A binder for the plasmid mobilization relaxosome protein MobC has to cover a long, chemically mixed surface. The site runs along helices where leucines, isoleucines and tyrosines lie among charged and polar side chains. Burying the greasy groups is favorable, but any polar neighbor buried with them needs a partner to replace water.

Target sequence: MRKKYNTPHRSRVVKTRLSEDEYADFTARLAPYGISQSEFLRQAIRRTAIRPVIHVSAVNDELLSAVGKLTAEYGRIGGNLNQIARYLNEYGAPYNALSGEVRAAIADLAALKYEVLKKVGDAVGNTQAYQL

Starting binder, an 84-residue miniprotein: MSELLKELFDLSDKMMKKLNSVYKSVKKLIKDGSPKRKELIKVLKNLMQALKELIEIKKELFGDDFDFDFDFDFDFDFDFDFDQ

Computed backbone of the complex, before any changes:
């Protein structure tokens, strides 16, 4: 749409190195858009929200402590749900629907625990990469 | 970082809602006269204590801007054995 007279002059270069796995991921993410690597990177820079080291470092000890408490509570709740499931199995067929609900809650708790640990682990890993 | 905390809050809130559903179902089982009522009451008390601790952790981590629609009332008027 815009003619060349309004196109910005681009004279600055930024570069980095990627591992083979990082390059494969970059290539896979680029492919659906059908644009140049340069245009993909420019759009990514405009849209990227990089967490500052200061924000991540301010959270490390308190966030990790809170996550530890949260996942420990998920473990205790899982134990309580297992006890309920055993009691319901002893009661037999009249309680099959509740037993199914309890088993689903146990599975959901395990998935949520995994998601919490994954999200926190990714945040800690990013902090370590920036602190070199 | 506020985005990470928001995601953790949403996950915890989903779990709290599921646990509230289970809690209510167990209370109904006790109210309907389960033969294992004393054992179920003990488990329900332990679950309630864990949920209280989870609420306190969420308050410390996320602040006071949430309320849980939990029914923690053990004062069921269905069986005086419940006061064990």
């Amino acid at each position: 749409m815009r003619k060349k007279y309004n196109t910005p002059h681009r004279s600055r270069v930024v570069k980095t190195r990627l591992s083979e796995d990082e390059y494969a991921d970059f290539t896979a993410r680029l492919a659906p858009y059908g644009i140049s690597q340069s245009e993909f990177l420019r759009q990514a820079i405009r849209r990227t929200a990089i967490r500052p080291v200061i924000h991540v470092s301010a959270v490390n000890d308190e966030l990790l402590s809170a996550v530890g408490k949260l996942t420990a509570e998920y473990g205790r709740i899982g134990g309580n749900l297992n006890q309920i499931a055993r009691y319901l199995n002893e009661y037999g067929a009249p309680y099959n629907a509740l037993s199914g609900e309890v088993r689903a809650a146990i599975a959901d708790l395990a998935a949520l625990k995994y998601e919490v640990l994954k999200k926190v682990g990714d945040a800690v890993g990013n902090t370590q990469a920036y602190q070199l | 970082m506020s985005e990470l905390l928001k995601e953790l809050f949403d996950l915890s809130d989903k779990m709290m809602k599921k646990l509230n559903s289970v809690y209510k179902s167990v209370k109904k089982l006790i109210k309907d006269g389960s033969p294992k009522r004393k054992e179920l009451i003990k488990v329900l008390k332990n679950l309630m204590q864990a949920l209280k601790e989870l609420i306190e952790i969420k308050k410390e981590l996320f602040g006071d801007d949430f309320d849980f629609d939990f029914d923690f009332d053990f004062d069921f008027d269905f069986d005086f054995d419940f006061d064990q």

All structures and outcomes here are computed, and none has been confirmed by experiment. Each variant mutates the binder and is compared with the best design so far.

Problem: Binder loop residue P35 rests on target Y91. Does P35I hurt or help binding?

Solution: It is predicted to help, and P35I is carried forward. I35 reaches both Y91 and Y95 of the target, suggesting that a branched hydrocarbon covers these rings better. Elsewhere, binder S12 gains a hydrogen bond to target Y74, although some salt bridges are lost.

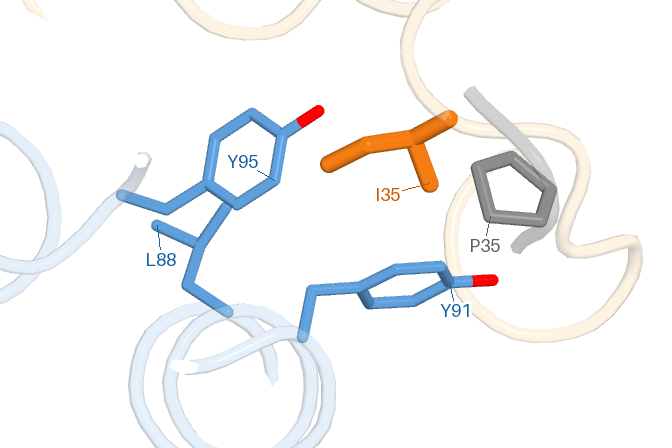
P35I near target L88, Y91 and Y95, with the old binder overlaid on the new pose, the old side chain gray, the new one orange and target residues blue. Here and below, any dashes link polar atoms that lie close in one sampled model; some don't hold up in repeat predictions, and the text doesn't count them.

Problem: In helix 1, L8 touches target V116 and V120, while L29 touches target Y95 and L98. Is the binder improved by L8Q+L29F?

Solution: It appears not; predicted binding worsens sharply. Q8 trades target V120 for K119, and F29 adds target L88. A polar amide probably suits the valine patch poorly, though the larger ring may share the blame.

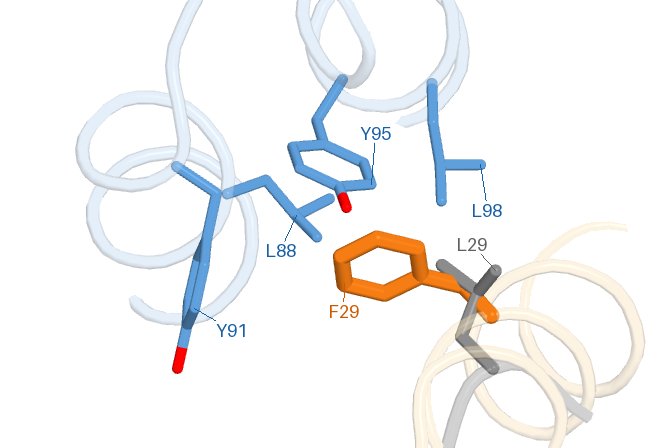
L29F beside target L88, Y91, Y95 and L98.

Problem: Loop residue R37 lies against target Y87 and Y91 and forms a salt bridge with E90. In helix 2, L47 meets target I77 and N80. What is the expected outcome of R37N+L47K?

Solution: Binding is likely much impaired. The binder cannot be placed reliably, so its new contacts are unknown. Losing a salt bridge and pushing a charge toward target I77 are both plausible causes.

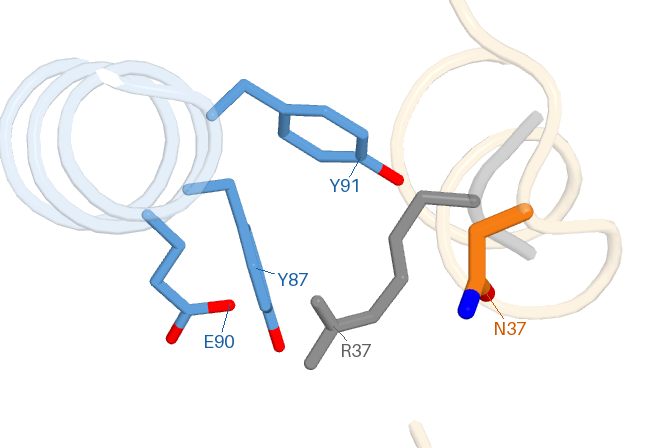
R37N overlaid on the earlier design's pose, with target Y87, E90 and Y91.

Problem: V43, in helix 2, sits among target N80, Q83 and I84. Does V43I make the association less stable?

Solution: Yes, the modelled association weakens. I43 keeps those neighbors and adds target Y87, so the contacts do not explain the loss.

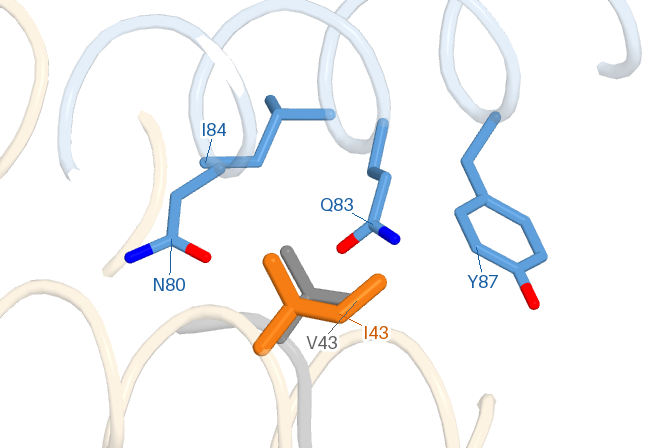
V43I among target N80, Q83, I84 and Y87.

Problem: L11 in helix 1 contacts target L112, E115 and K119, and L40 in helix 2 contacts target I84 and Y87. How would L11G+L40A change the interaction?

Solution: It is predicted to weaken. G11 only grazes target Y74 and L112, A40 has no consistent partner, and the binder shifts. Both mutations remove nonpolar surface, and glycine may also loosen the helix.

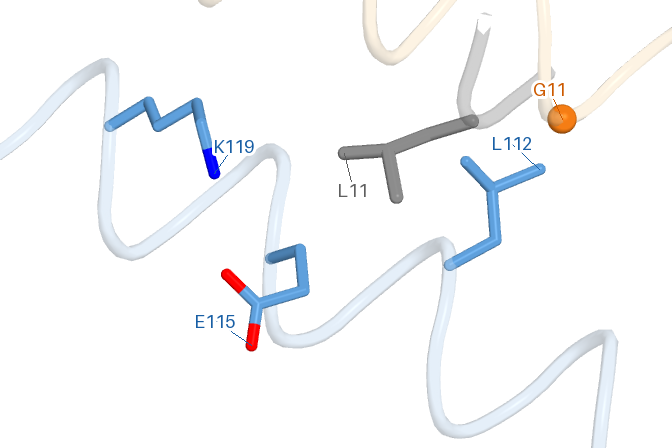
L11G facing target L112, E115 and K119.

Problem: L61, at the end of helix 2, touches target A66. Does L61Y hurt or help?

Solution: It helps predicted binding, and L61Y is kept. Y61 lies against target E62 and A66, hydrogen bonding to S65 and the backbone of A66. Binder L4 and L5 also reach target L63. Tyrosine seems to suit this partly polar patch by combining a packing surface with a hydroxyl.

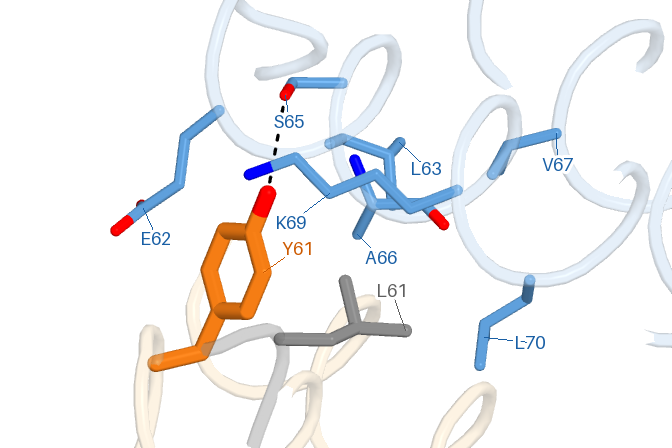
L61Y beside target E62, S65, A66 and their neighbors.

Problem: E7 in helix 1 forms a salt bridge with target K119, while N46 in helix 2 just brushes target N80. Is the binder improved by E7F+N46V?

Solution: Apparently not; computed binding is far worse, and no dependable arrangement emerges. Placing hydrophobic groups opposite polar partners may be costly, especially where it removes a charge pair.

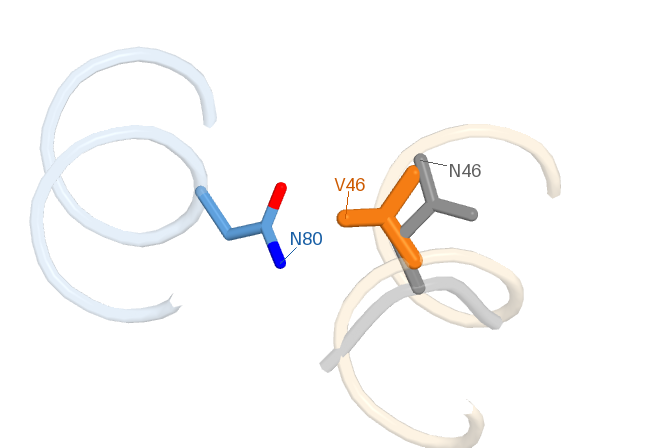
N46V overlaid on the earlier design's pose, near target N80.

Problem: M15, midway along helix 1, nestles against target D108, L109 and L112, and N46 skims target N80. What should we expect from M15V+N46T?

Solution: Binding is likely to suffer greatly. V15 keeps the same neighbors and T46 meets target N80, but the binder moves and its L11 loses target L112. Both new residues are short and beta-branched, which may disturb the helices and their fit.

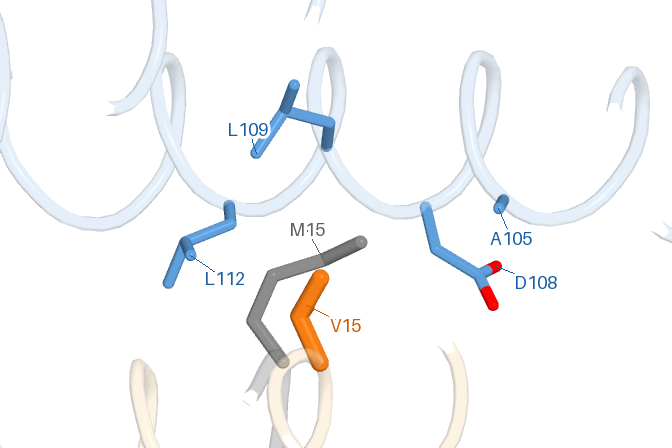
M15V facing target A105, D108, L109 and L112.

Problem: Y61 packs and hydrogen bonds around target E62, S65 and A66. Does Y61D make the association less stable?

Solution: Yes, far less stable in the prediction. D61 still touches target A66 and gains a salt bridge to K69, but the tyrosine's hydrogen bonds disappear. The charge pair apparently cannot replace the ring and hydroxyl.

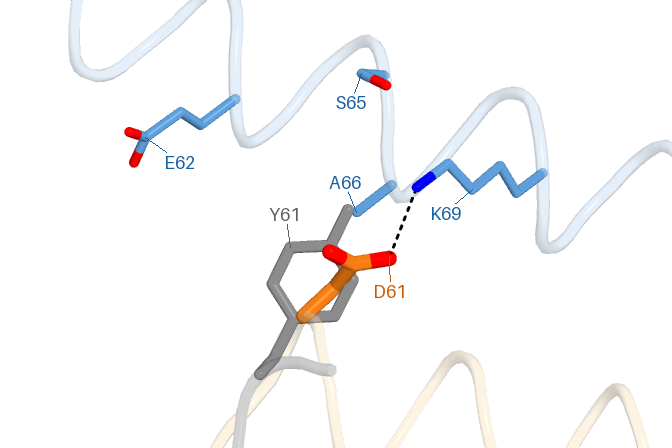
Y61D with target E62, S65, A66 and K69.

Problem: S12, in helix 1, touches target L70 and hydrogen bonds to Y74. How would S12M change the interaction?

Solution: It would be expected to weaken it. M12 retains target L70 but loses the hydrogen bond, and binder L8 loses target A66 and V67. A small polar partner for the tyrosine probably matters more here than hydrophobic bulk.

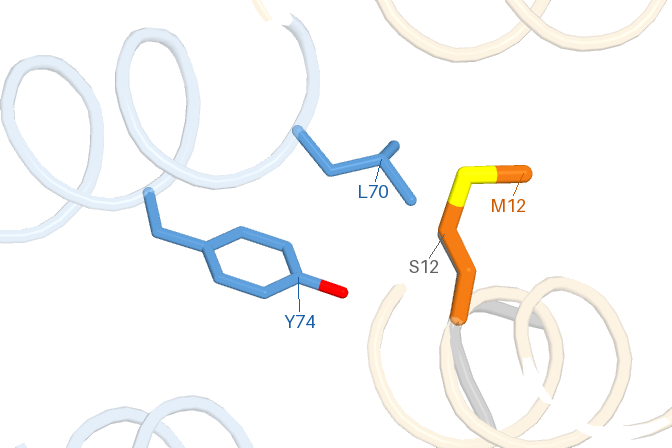
S12M next to target L70 and Y74.

Problem: L29 leans on target Y95 and L98, and A50, in helix 2, on target I77. Does L29A+A50N hurt or help?

Solution: The pair helps modelled binding, and both mutations stay. N50 keeps target I77 while hydrogen bonding to E73 and N80, and A29 retains only target Y95. Binder V26 and L47 gain contact with target I84. An amide can both donate and accept hydrogen bonds, an appealing explanation, but the two mutations' contributions are not separated.

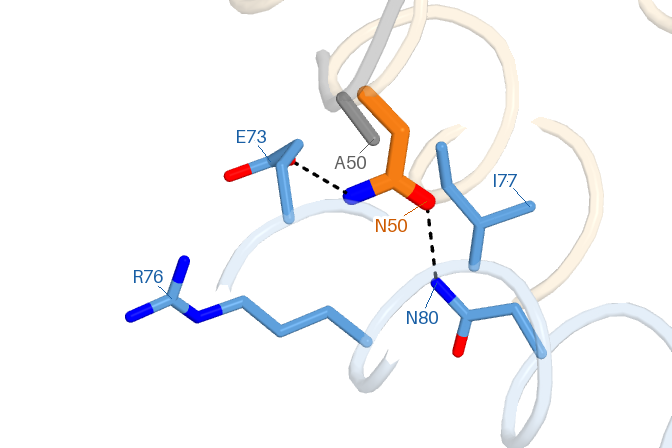
A50N among target E73, R76, I77 and N80.

Problem: V22 in helix 1 meets target V102, while N50 links target E73 and N80. Is the binder improved by V22F+N50L?

Solution: It appears not; predicted binding falls steeply, with no trustworthy placement. Leucine cannot make the amide's hydrogen bonds, and phenylalanine may be too large for the valine's space.

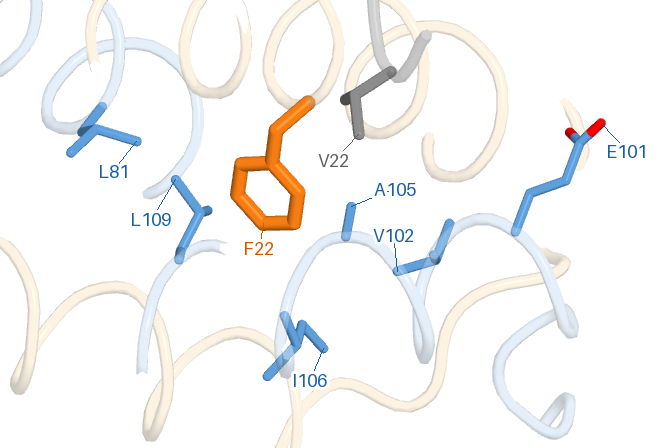
V22F overlaid on the earlier design's pose, near target L81, E101, V102 and A105.

Problem: L11 contacts target L112, E115 and K119, and I57, in helix 2, contacts target K69 and L70. What is the expected outcome of L11E+I57R?

Solution: Binding is likely impaired. E11 pairs with target K119 but approaches the negative E115, while R57 pairs with target E73 but approaches the positive K69. Repulsion and lost hydrophobic packing may outweigh the new salt bridges.

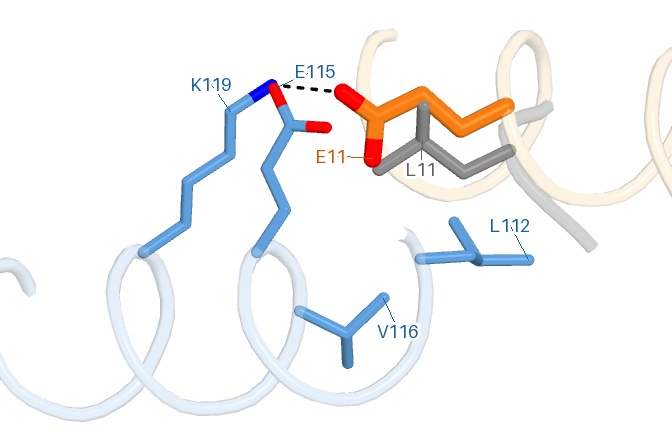
L11E facing target L112, E115, V116 and K119.

Problem: M15 rests on target D108, L109 and L112, and N50 bonds to target E73 and N80. Does M15L+N50G make the association less stable?

Solution: Yes, the computed loss is large. L15 exchanges target D108 for Y74, G50 scarcely reaches target E73 and I77, and the binder shifts. Glycine gives up the amide's bonds and favors helices poorly, which could explain the result, though leucine may contribute.

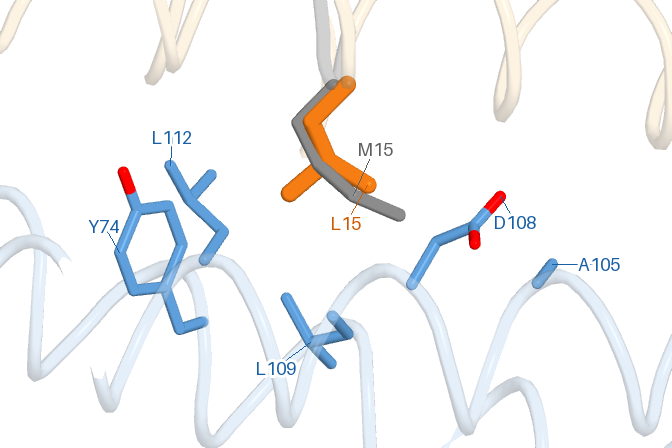
M15L with target Y74, A105, D108, L109 and L112.

Problem: E53, in helix 2, sits against the like-charged target E73. How would E53N change the interaction?

Solution: Predicted binding stays about the same, so E53 remains. N53 replaces the apparent repulsion with a hydrogen bond to target E73. Perhaps water already screens the original charges.

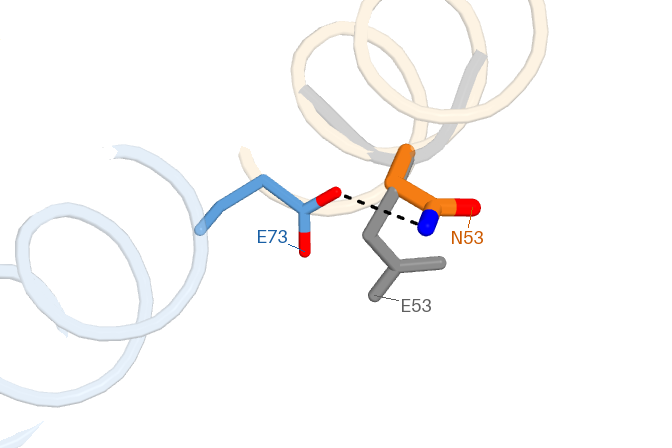
E53N beside target E73.

Problem: N50 touches target I77 and hydrogen bonds to E73 and N80. Does N50K hurt or help?

Solution: It is predicted to hurt. K50 lies along target E73, R76 and I77 without those hydrogen bonds or a salt bridge. This single mutation supports the idea that asparagine's short amide fits the spot.

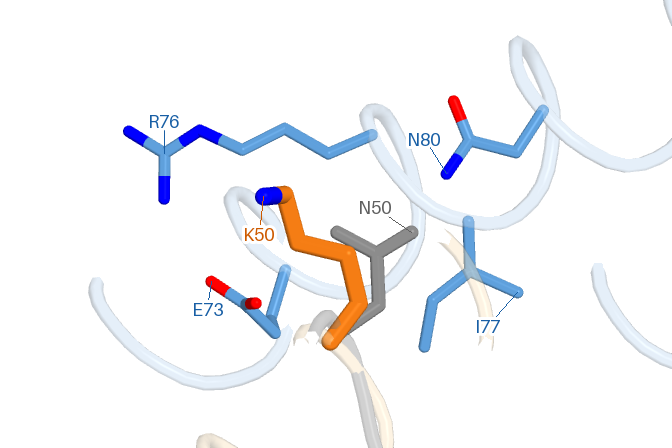
N50K among target E73, R76, I77 and N80.

Problem: M15 meets target D108, L109 and L112, while L54, in helix 2, meets target E73, Y74 and I77. Is the binder improved by M15F+L54Y?

Solution: It appears so in the prediction, and both are carried forward. F15 keeps methionine's partners and adds target I77, while Y54 switches to target L70. Binder M16 also reaches target I77. The phenyl ring may fill the space between target helices better, although neither mutation is tested alone.

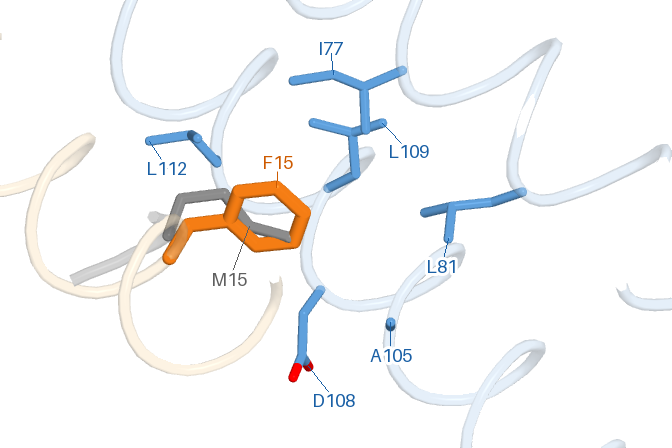
M15F surrounded by target I77, L81, A105, D108, L109 and L112.

Problem: L19, in helix 1, touches target I77 and L81, and Y61 engages target E62, S65 and A66. What should we expect from L19P+Y61E?

Solution: Binding is likely far poorer, and the complex has no reliable geometry. Proline can break a helix, while glutamate removes the ring and could repel target E62. Either might be enough.

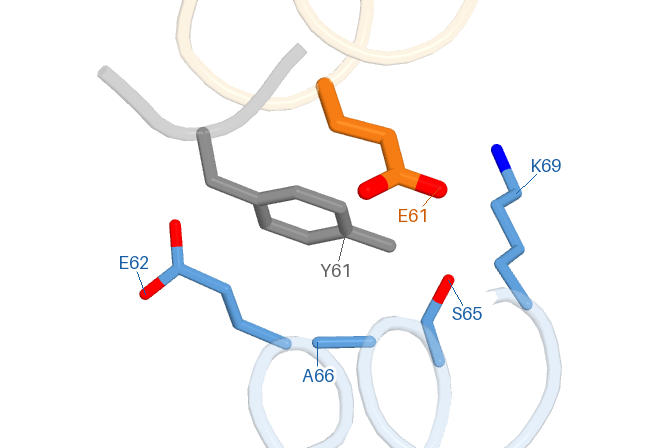
Y61E overlaid on the earlier design's pose, with target E62, S65, A66 and K69.

Problem: L8 now covers target V116, K119 and V120, and L11 touches target K119. Does L8S+L11F make the association less stable?

Solution: Yes, predicted stability drops sharply. S8 retains only target V116, and F11 finds nothing beyond target K119. As with the variant containing L8Q, a polar residue on the valine patch is a reasonable but unisolated suspect.

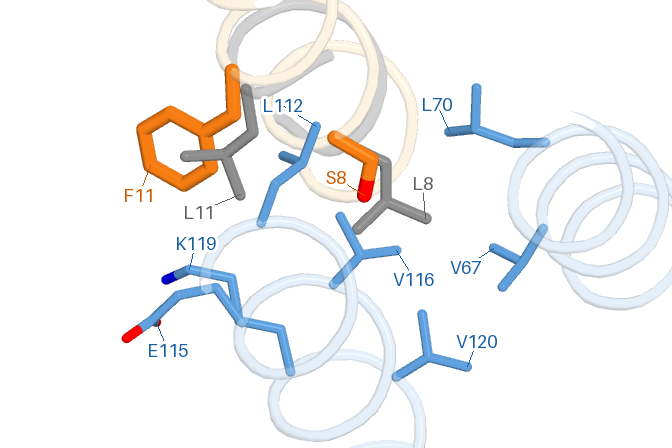
L8S+L11F near target L112, E115, V116, K119 and V120.

The best design overall carries M15F+L29A+P35I+A50N+L54Y+L61Y. It is predicted to bind far better than the start, with a confidently modelled interface.

Final sequence: MSELLKELFDLSDKFMKKLNSVYKSVKKAIKDGSIKRKELIKVLKNLMQNLKEYIEIKKEYFGDDFDFDFDFDFDFDFDFDFDQ

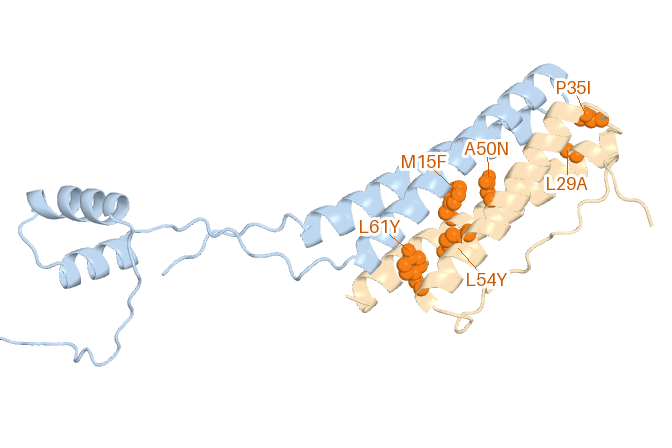
The final complex, with the target pale blue, the binder pale orange and side chains that differ from the start as orange spheres.

Against MobC, the predictions favor two helices presenting a long hydrophobic stripe. Binder L8 covers target V116 and V120, F15 and L19 gather around target I77, and L40, V43 and L47 surround target I84. In the loop, isoleucine at 35 suits target Y91 and Y95. Size matters too: valine beats isoleucine at 43, while F15 with Y54, and A29 with N50, are favored as pairs.

The predictions also favor well-placed hydrogen bonds: serine at binder position 12 for target Y74, asparagine at 50 for target E73 and N80, and tyrosine at 61 for target S65 and the A66 backbone. The best design keeps salt bridges from E7 to target K119 and from R37 to target E90.

They disfavor replacing those hydrogen-bonding side chains and, on evidence from paired mutations, putting polar residues into the hydrophobic stripe or glycine or proline into the helices. A new salt bridge appears to be a poor trade when it costs good packing or brings like charges together.